Tuning a nanobody against a TrkA family protein

The target was a TrkA family protein from Eubacteriales, possibly a single domain of it, and the binder was a 123-residue nanobody.

Target sequence: MKIGIAGGREEADYLIGLLMKDKHRLIVINDDRTYCEHLAAEYDKISVVYGNPGSEEVLSDAGIRGADVMIALSGKDADNLEICQMAKQMFSVRKTVCMVKNPGNVEIFKELGIDQVISPVHILAQYLTQSS

Starting nanobody: QVQLVESGGGLAKPGGSLRLSCVATGTVYSISIGGWYRQAPGKDRELVAEITADGTTNYADSVKGRFTISRDDAKNAVYLQMSDLKSEDTAVYYCNILDAEERPYYVRFYNYWGQGTRVTVSS

Here is the predicted structure of the unmutated complex.
Amino acid sequence: MKIGIAGGREEADYLIGLLMKDKHRLIVINDDRTYCEHLAAEYDKISVVYGNPGSEEVLSDAGIRGADVMIALSGKDADNLEICQMAKQMFSVRKTVCMVKNPGNVEIFKELGIDQVISPVHILAQYLTQSS
Amino acid sequence: QVQLVESGGGLAKPGGSLRLSCVATGTVYSISIGGWYRQAPGKDRELVAEITADGTTNYADSVKGRFTISRDDAKNAVYLQMSDLKSEDTAVYYCNILDAEERPYYVRFYNYWGQGTRVTVSS
């Protein structure tokens, strides 16, 4: 698959490491230059772009058009919403995945057209309240 | 297309010296990180030394004080001076260059690897 990964640090590291075990074309956009340099040096066949992933120009130049998935992992829910909406509406990305810190945003972001919204706190709460 | 040309490997005696050279051909923008890695038979590839654009160096503990990395940006080259060679230094040595294409609102990185040059240290 062609997969865009916008923002993140530890969560992006783990996800990239897992995805590199399979044949995917990864495009990583991150606003931390030192992190981008380490990613680009660590992985041979990954596209790394240092820039603002909420910028139309950066997304265009990163080559995310027609990607199968865009995953937004920044620490700000509003930024992740904007990234995902732009990816789908302006760049014809097929599936959008958004991480949110506020579990109250899960349903709202789905209503706003995000294909999958993930709140770690929401998932933890669901797991703990389910009797097995 | 950028290609890395490695040279300077070969056979050495314990206590000897070798100088590895790596020259990048083609369109190189600005070398962000230059480095040397090595892989001995049956082992994972490991970092030996790296040097950043500002001249900061990093060495594996096993080579500190014996190896010196340097760069020549005018030649797009990265060098590894190896001294006091030991049998455990026997490996294939790979040059690595991280190139940075600077643009007004983003930077794109390109990672290049050499084909490897063999270093053998034997009594």
């Amino acid at each position: 698959m062609k997969i865009g990964i916008a923002g993140g640090r530890e969560e992006a590291d783990y996800l990239i490491g897992l995805l590199m075990k399979d044949k995917h074309r990864l495009i990583v956009i991150n606003d931390d230059r030192t992190y981008c340099e380490h990613l680009a040096a660590e992985y041979d066949k990954i596209s790394v772009v240092y820039g603002n992933p909420g910028s139309e120009e950066v997304l265009s130049d990163a080559g995310i058009r027609g990607a199968d998935v865009m995953i937004a992992l920044s620490g700000k829910d509003a930024d992740n919403l904007e990234i995902c909406q732009m990816a789908k509406q302006m760049f014809s990305v097929r599936k959008t995945v958004c991480m949110v810190k506020n579990p109250g945003n899960v349903e709202i972001f789905k209503e706003l057209g995000i294909d999958q919204v993930i709140s770690p706190v929401h998932i933890l709460a669901q797991y703990l309240t389910q009797s097995s | 297309q950028v290609q890395l040309v490695e040279s300077g490997g070969g056979l050495a005696k314990p206590g000897g010296s070798l100088r590895l050279s790596c020259v990048a051909t083609g369109t190189v923008y600005s070398i962000s990180i230059g480095g040397w890695y090595r892989q001995a038979p049956g082992k994972d590839r490991e970092l030996v030394a790296e040097i950043t654009a500002d001249g900061t160096t990093n060495y594996a503990d096993s080579v500190k004080g014996r190896f010196t990395i340097s760069r020549d940006d005018a030649k797009n080259a990265v060098y590894l001076q190896m001294s006091d060679l030991k049998s455990e230094d026997t490996a294939v040595y790979y040059c690595n260059i991280l190139d940075a294409e600077e643009r007004p609102y983003y930077v794109r990185f390109y990672n290049y690897w050499g084909q490897g040059t063999r270093v053998t240290v034997s009594s």

The target's site included a helix bearing Arg33, Glu37 and Ala40, a strand from Val48 to Tyr50, and another helical stretch with Glu57, Val58 and Asp61. The nanobody met it mainly through its CDR3 loop. Numbering was sequential along each chain, without an antibody scheme.

All structures and effects here were computed, not measured, with each outcome resting on how a predicted interface was rated. Each candidate added mutations to the baseline, the best nanobody so far, and was compared with it.

1. Tyr106Lys and Val107Thr, both in CDR3, lowered predicted affinity. Lys106 formed a salt bridge with the target's Asp61 but gave up the tyrosine's contact with Val49. Thr107 hydrogen-bonded to the target's Arg33 and kept the backbone bond to Tyr50. The new polar contacts may not have repaid the lost packing, and the starting design remained the baseline.

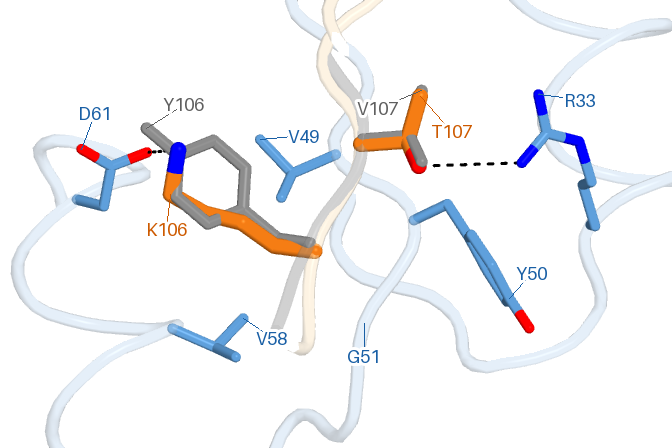
Val107Thr and Tyr106Lys near the target's Arg33, Val49, Tyr50 and Asp61, with old side chains in gray, new ones in orange and target residues in blue. In every panel, a dashed line is a polar contact in that particular model; the text follows the consensus of the predictions, so the two can differ.

2. With Tyr105Phe and Phe109Ser in CDR3, the candidate ranked much lower, and no reliable complex emerged. Tyr105 had rested on the target's Glu57, while Phe109 had lain against Cys36, Glu37, Ala40, Val48 and Tyr50. Serine is too small to cover that largely nonpolar patch, making it the likelier culprit.

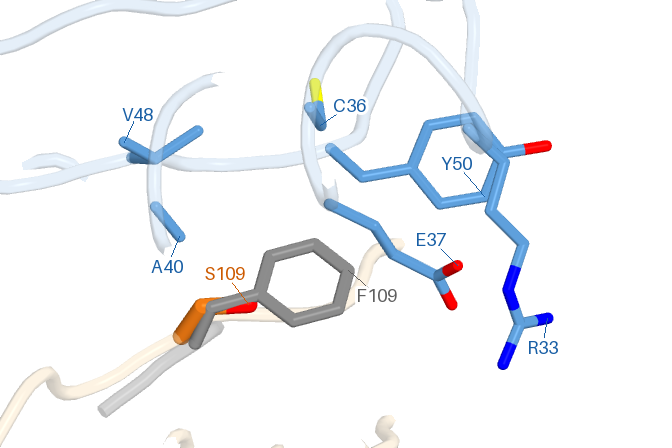
Phe109Ser with the target's Cys36, Glu37, Ala40, Val48 and Tyr50.

3. Ile33Asp in CDR1, with Leu98Met, Tyr105Phe and Arg108Gln in CDR3, made predicted binding far weaker. The binder's placement was again uncertain. Leu98 had touched the target's Glu37 and Ala40, and Arg108 had bonded to the backbone of Asp61. An aspartate near Glu37 could have been repelled, but no single cause could be isolated.

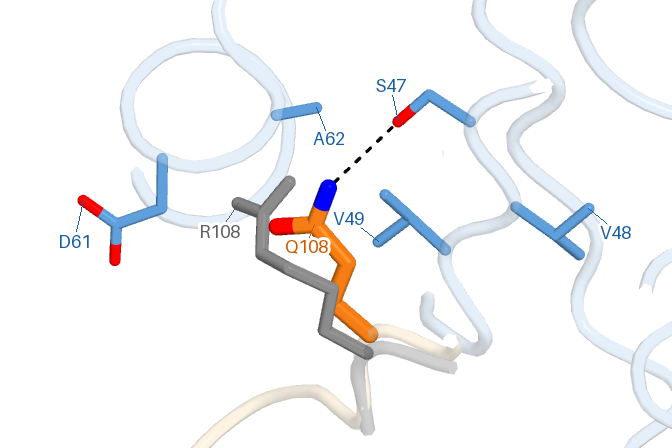
Arg108Gln with the target's Ser47, Val49 and Asp61.

4. Predicted affinity rose with Asp99Val and Arg108Lys in CDR3, giving a new baseline. Lys108 kept the hydrogen bond to the target's Asp61 backbone and also settled against Val49 and Asp61, while the binder's Tyr106 gained a bond to Asp61. The slimmer lysine may have fitted better. Position 99 made no lasting contact either way, though removing a negative charge could have helped near this acidic site.

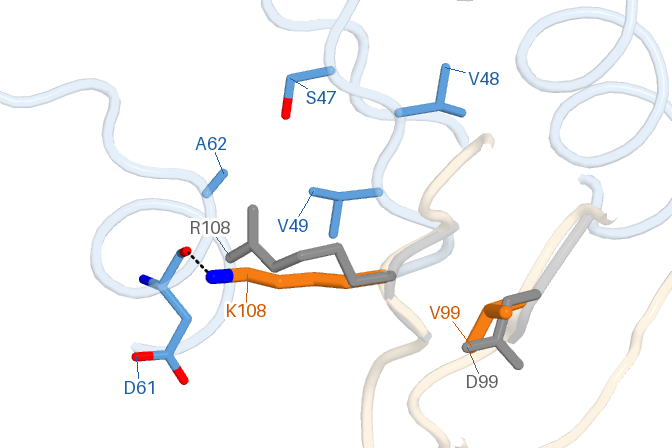
Arg108Lys and Asp99Val with the target's Val49 and Asp61.

5. The CDR3 pair Val107Ser and Asn111Gly ranked lower and was dropped. Ser107 added a hydrogen bond to the target's Arg33, but Gly111 lost the asparagine's bond to the Ala40 backbone and its contact with Asp44. The binder's Phe109 also shifted from Val48 toward Arg33, suggesting a looser hold at this end of the loop.

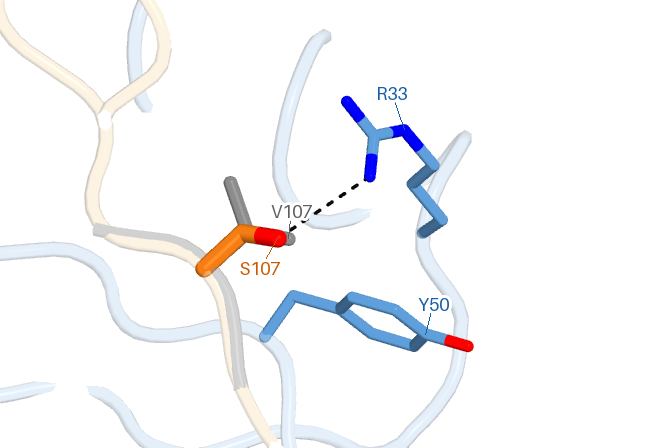
Val107Ser beside the target's Arg33 and Tyr50.

6. Leu98Lys and Phe109Thr sharply weakened predicted binding and left no dependable model of the complex. Both original CDR3 side chains had leaned on the target's Glu37 and Ala40. A charged lysine and a short threonine probably could not replace that shared hydrophobic cover.

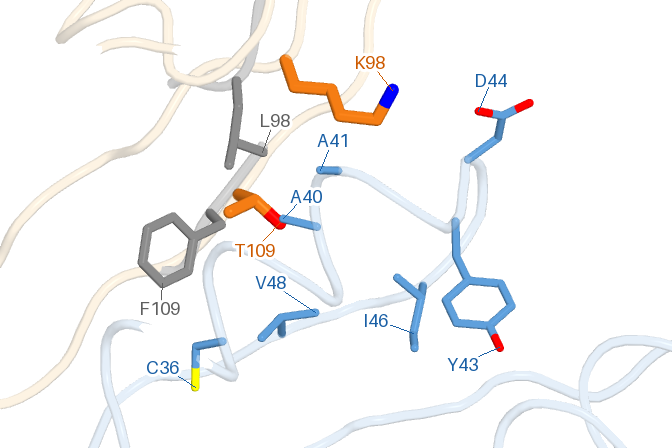
Phe109Thr and Leu98Lys with the target's Cys36, Ala40, Asp44 and Val48.

7. Tyr105Asn with Lys108Arg left predicted affinity about level, so the baseline stood. Asn105 hydrogen-bonded to the target's Glu57, which the tyrosine had only grazed in this baseline. Arg108 kept the bond to the Asp61 backbone but lost the lysine's packing. A gain and a loss may have cancelled, or both may have been minor.

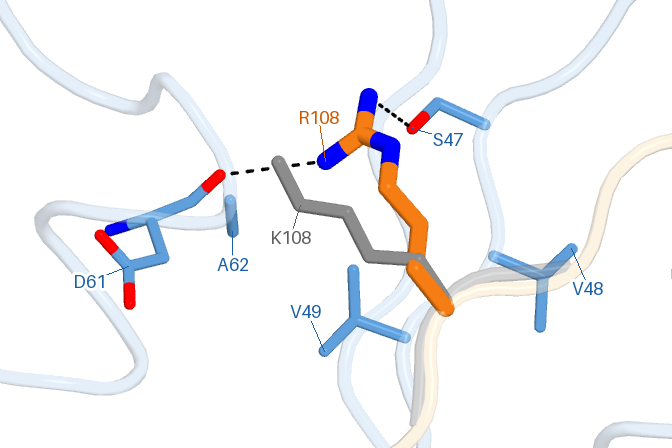
Lys108Arg near the target's Val49 and Asp61.

8. Combining Ala100Gly in CDR3 with Lys108Arg gave weaker predicted binding. Gly100 lost a faint contact with the target's Arg33. Arg108 bonded to Ser47 and the backbone of Asp61 and Ala62, but the binder's Tyr106 lost its bond to Asp61, and Asn111 left Asp44. Glycine's flexibility may also have unsettled the loop.

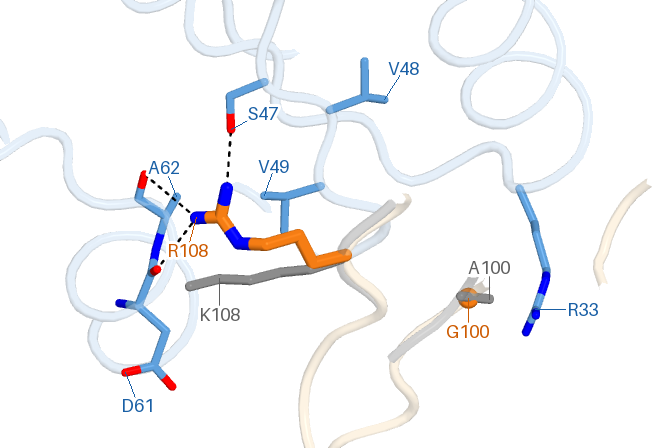
Lys108Arg and Ala100Gly with the target's Arg33, Ser47, Asp61 and Ala62.

9. Ile31Met and Gly34Val in CDR1, with Tyr106Thr and Val107Thr in CDR3, ranked higher and became the baseline. Thr106 retained the contacts with the target's Val49 and Asp61 and added Val58, while Thr107 bonded to Arg33. Threonine offers both a methyl and a hydroxyl, which plausibly suited this mixed surface. Neither CDR1 mutation held a target contact, yet the binder's Ile33 now met Glu37 and His38, and its Arg103 reached Asp61. Phe109 lost its backbone bond to Val48. Credit belonged to the set as a whole.

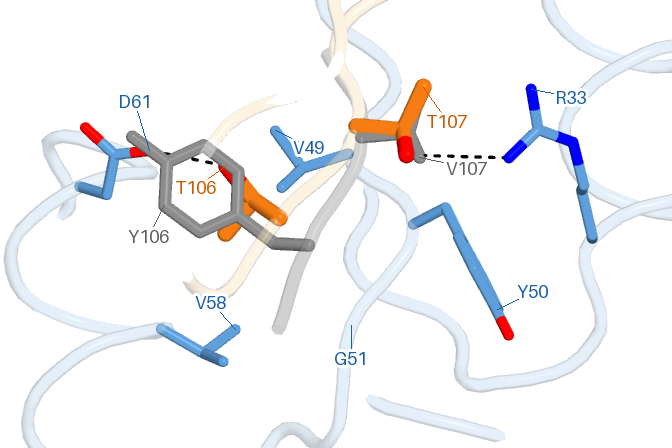
Tyr106Thr and Val107Thr with the target's Arg33, Val49, Tyr50, Val58 and Asp61.

10. Predicted affinity fell with Ala100Trp and Arg103Lys in CDR3. The bulky tryptophan only brushed the target's Arg33, as alanine had. Arg103 had formed a salt bridge with Asp61, which the shorter lysine hardly reached, and the binder's Lys108 lost its own bridge to that residue. Arginine's reach therefore seemed useful at 103.

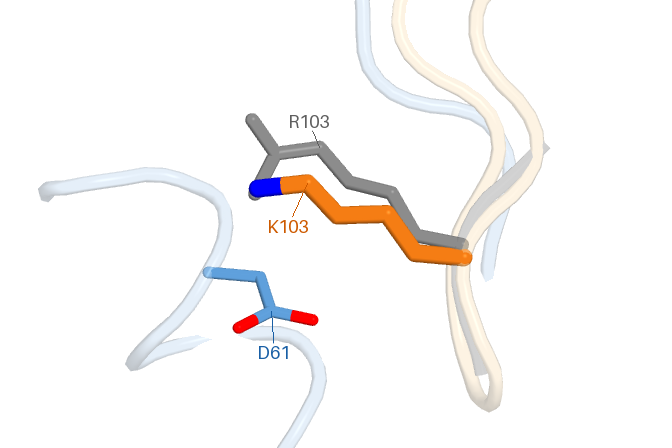
Arg103Lys beside the target's Asp61.

11. Ala100Ser and Glu102Asp in CDR3 ranked about even with the baseline and were not kept. Ser100 stayed at the fringe of the interface, and Asp102 preserved the salt bridge to the target's Arg33. The binder's Thr107 lost its bond to Arg33 and Lys108 its bridge to Asp61, at no evident net cost. Either acid appeared adequate at 102.

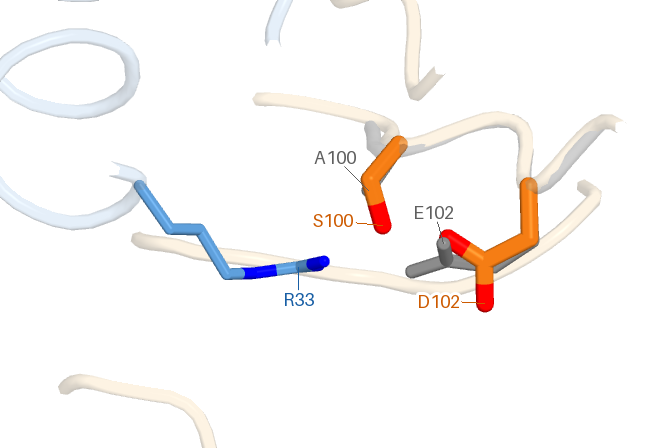
Glu102Asp and Ala100Ser near the target's Arg33.

12. Two CDR2 mutations, Ala53Ser and Asn58Asp, left predicted binding essentially unchanged. Neither position engaged the target steadily before or after, consistent with the flat result. The baseline stayed in place.

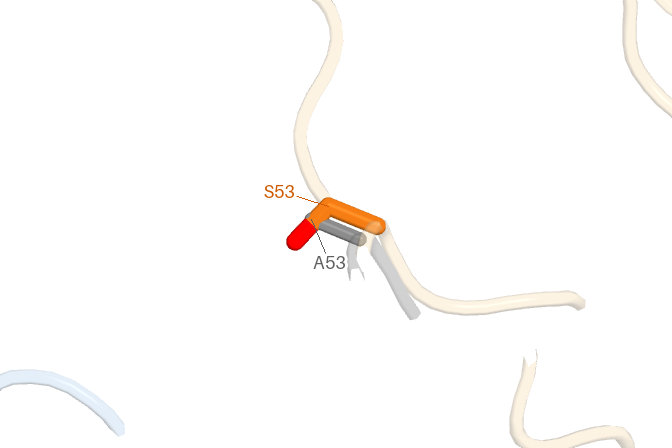
Ala53Ser, with no target residue close enough to be drawn.

13. Val34Gly, Thr106Tyr, Thr107Val and Lys108Arg restored four starting residues, and the candidate ranked far lower. Tyr106 missed the target's Val58, Val107 could not offer a hydroxyl to Arg33, and Arg108 kept only its bond to the Asp61 backbone. The binder's Arg103 also let go of Asp61. With both salt bridges to that aspartate gone, the result suggested that the replaced residues had supported a wider network.

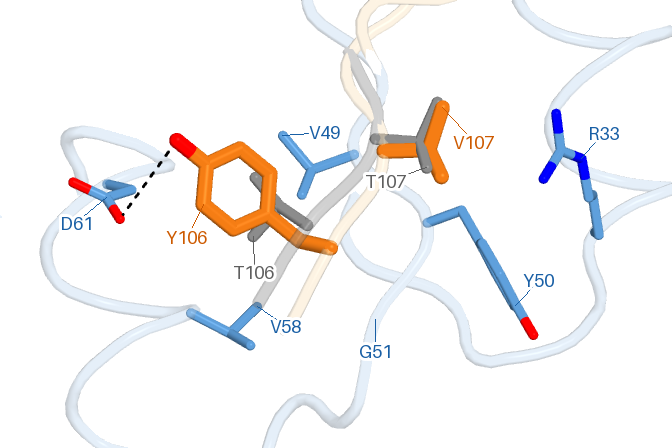
Thr106Tyr and Thr107Val with the target's Arg33, Tyr50, Val58 and Asp61.

14. Thr52Leu and Ala53Ser in CDR2 strengthened predicted binding, and both entered the baseline. Ser53 now donated a hydrogen bond to the target's Glu37, although the binder's Ile33 slipped off His38. Leu52 had no steady target contact. Since the same serine had made no such bond in candidate 12, the leucine may have helped position it.

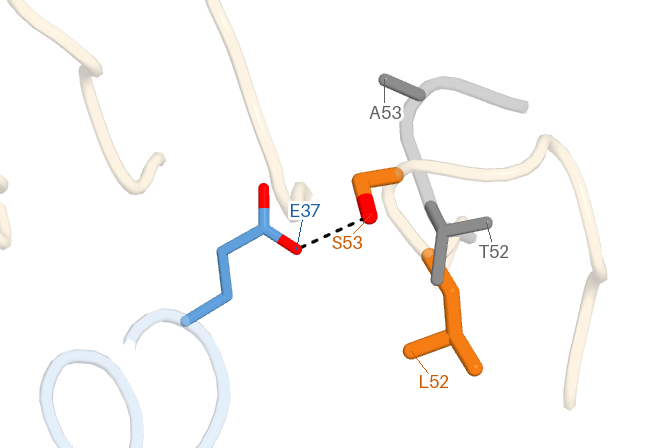
Ala53Ser and Thr52Leu near the target's Glu37.

15. Tyr29Ser in CDR1 and Thr107Ala in CDR3 reduced predicted affinity. Position 29 stayed clear of the target. Ala107 kept its hold on the target's Tyr50 but had no hydroxyl for Arg33. The binder's Thr106 gained a bond to the Tyr50 backbone while leaving Val49 and Val58, hinting that threonine at 107 had also steadied its neighbor.

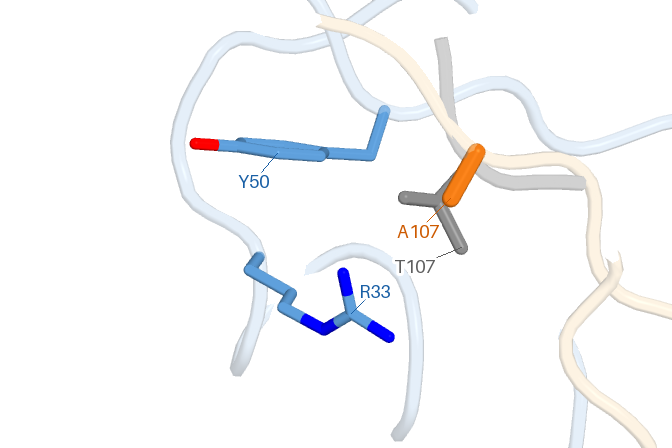
Thr107Ala beside the target's Arg33 and Tyr50.

16. After Ser32Phe in CDR1 and Glu102Val in CDR3, predicted binding was much weaker. Phe32 pressed against the target's Glu37 where serine had hydrogen-bonded, and Val102 gave up the salt bridge to Arg33. The binder's Ile33, Ser53 and Leu98 all lost Glu37 too, perhaps pushed away by the ring. Two charged target residues had been deprived of polar partners at once.

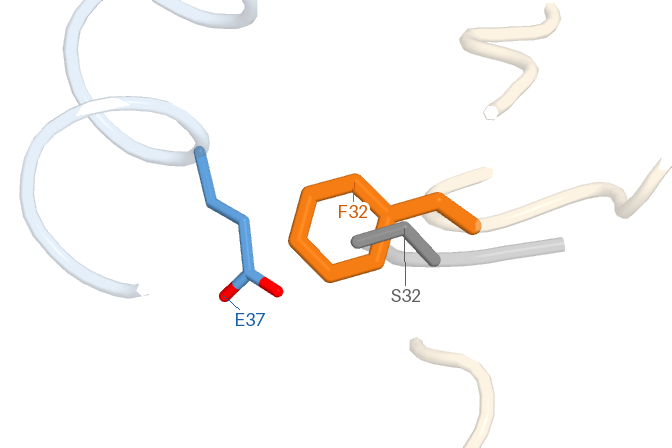
Ser32Phe against the target's Glu37.

17. The candidate carrying Ile33Asn and Tyr105Asn ranked lower. Asn33 scarcely met the target's Glu37, against which isoleucine had packed, while Asn105 again bonded to Glu57. Tyr105Asn had been part of a neutral pair in candidate 7, so losing the isoleucine was the likelier cause.

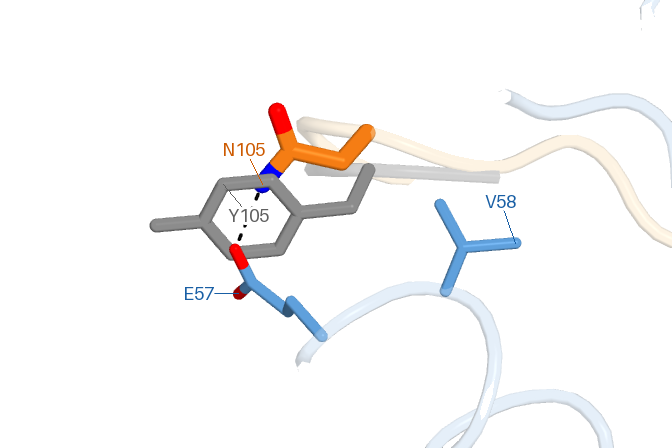
Tyr105Asn with the target's Glu57 and Val58.

18. Leu98Ala, Tyr105Trp, Thr107Ser and Phe109Ala, all in CDR3, gave far lower predicted affinity, and the binder could not be placed with confidence. The alanines removed most of the bulk that had covered the target's Ala40 and its surroundings. That was a plausible cause, though the other two mutations could have contributed.

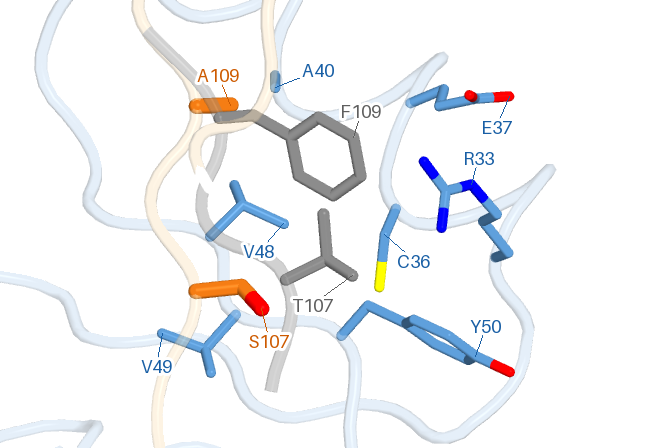
Phe109Ala and Thr107Ser, laid onto the earlier design's pose, with the target's Arg33, Ala40, Val48 and Tyr50.

The best design overall was candidate 14, which had a confidently predicted interface and ranked far above the start. It carried Ile31Met, Gly34Val, Thr52Leu, Ala53Ser, Asp99Val, Tyr106Thr, Val107Thr and Arg108Lys.

Final nanobody: QVQLVESGGGLAKPGGSLRLSCVATGTVYSMSIVGWYRQAPGKDRELVAEILSDGTTNYADSVKGRFTISRDDAKNAVYLQMSDLKSEDTAVYYCNILVAEERPYTTKFYNYWGQGTRVTVSS

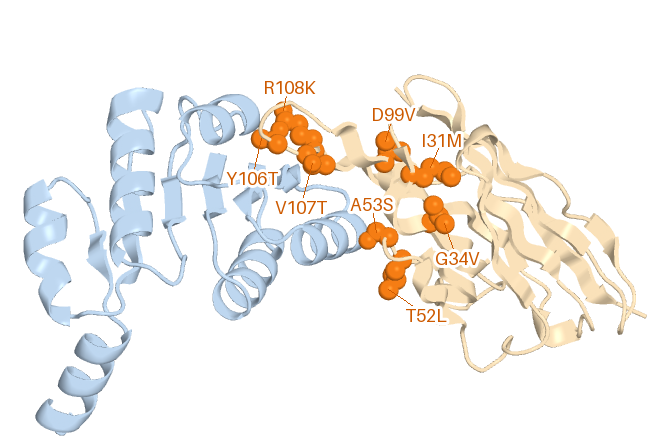
The whole final complex, with the target in pale blue, the binder in pale orange and side chains that differ from the start as orange spheres.

Because mutations came in groups, the preferences at single positions were inferences. The predictions favored a hydrophobic anchor of the binder's Phe109 and Leu98 over the target's patch around Ala40. Every candidate that altered either lost a reliable pose.

Around that anchor, they favored matched partners for the target's charges. Glu37 suited small hydroxyl side chains at binder positions 32 and 53, with Ile33 packed alongside. Arg33 suited an acid at 102 and threonine at 107, whose backbone paired with the target's Tyr50. Asp61 suited arginine at 103, threonine at 106 and lysine at 108, the last two also covering Val49. At the edge, the binder's Asn111 and framework Trp113 bonded to the target's Asp44.

The changes to avoid, by these predictions, were shrinking or charging the anchor, crowding Glu37 with a bulky ring, removing the acid that faced Arg33, and trading away packing for a single new polar contact.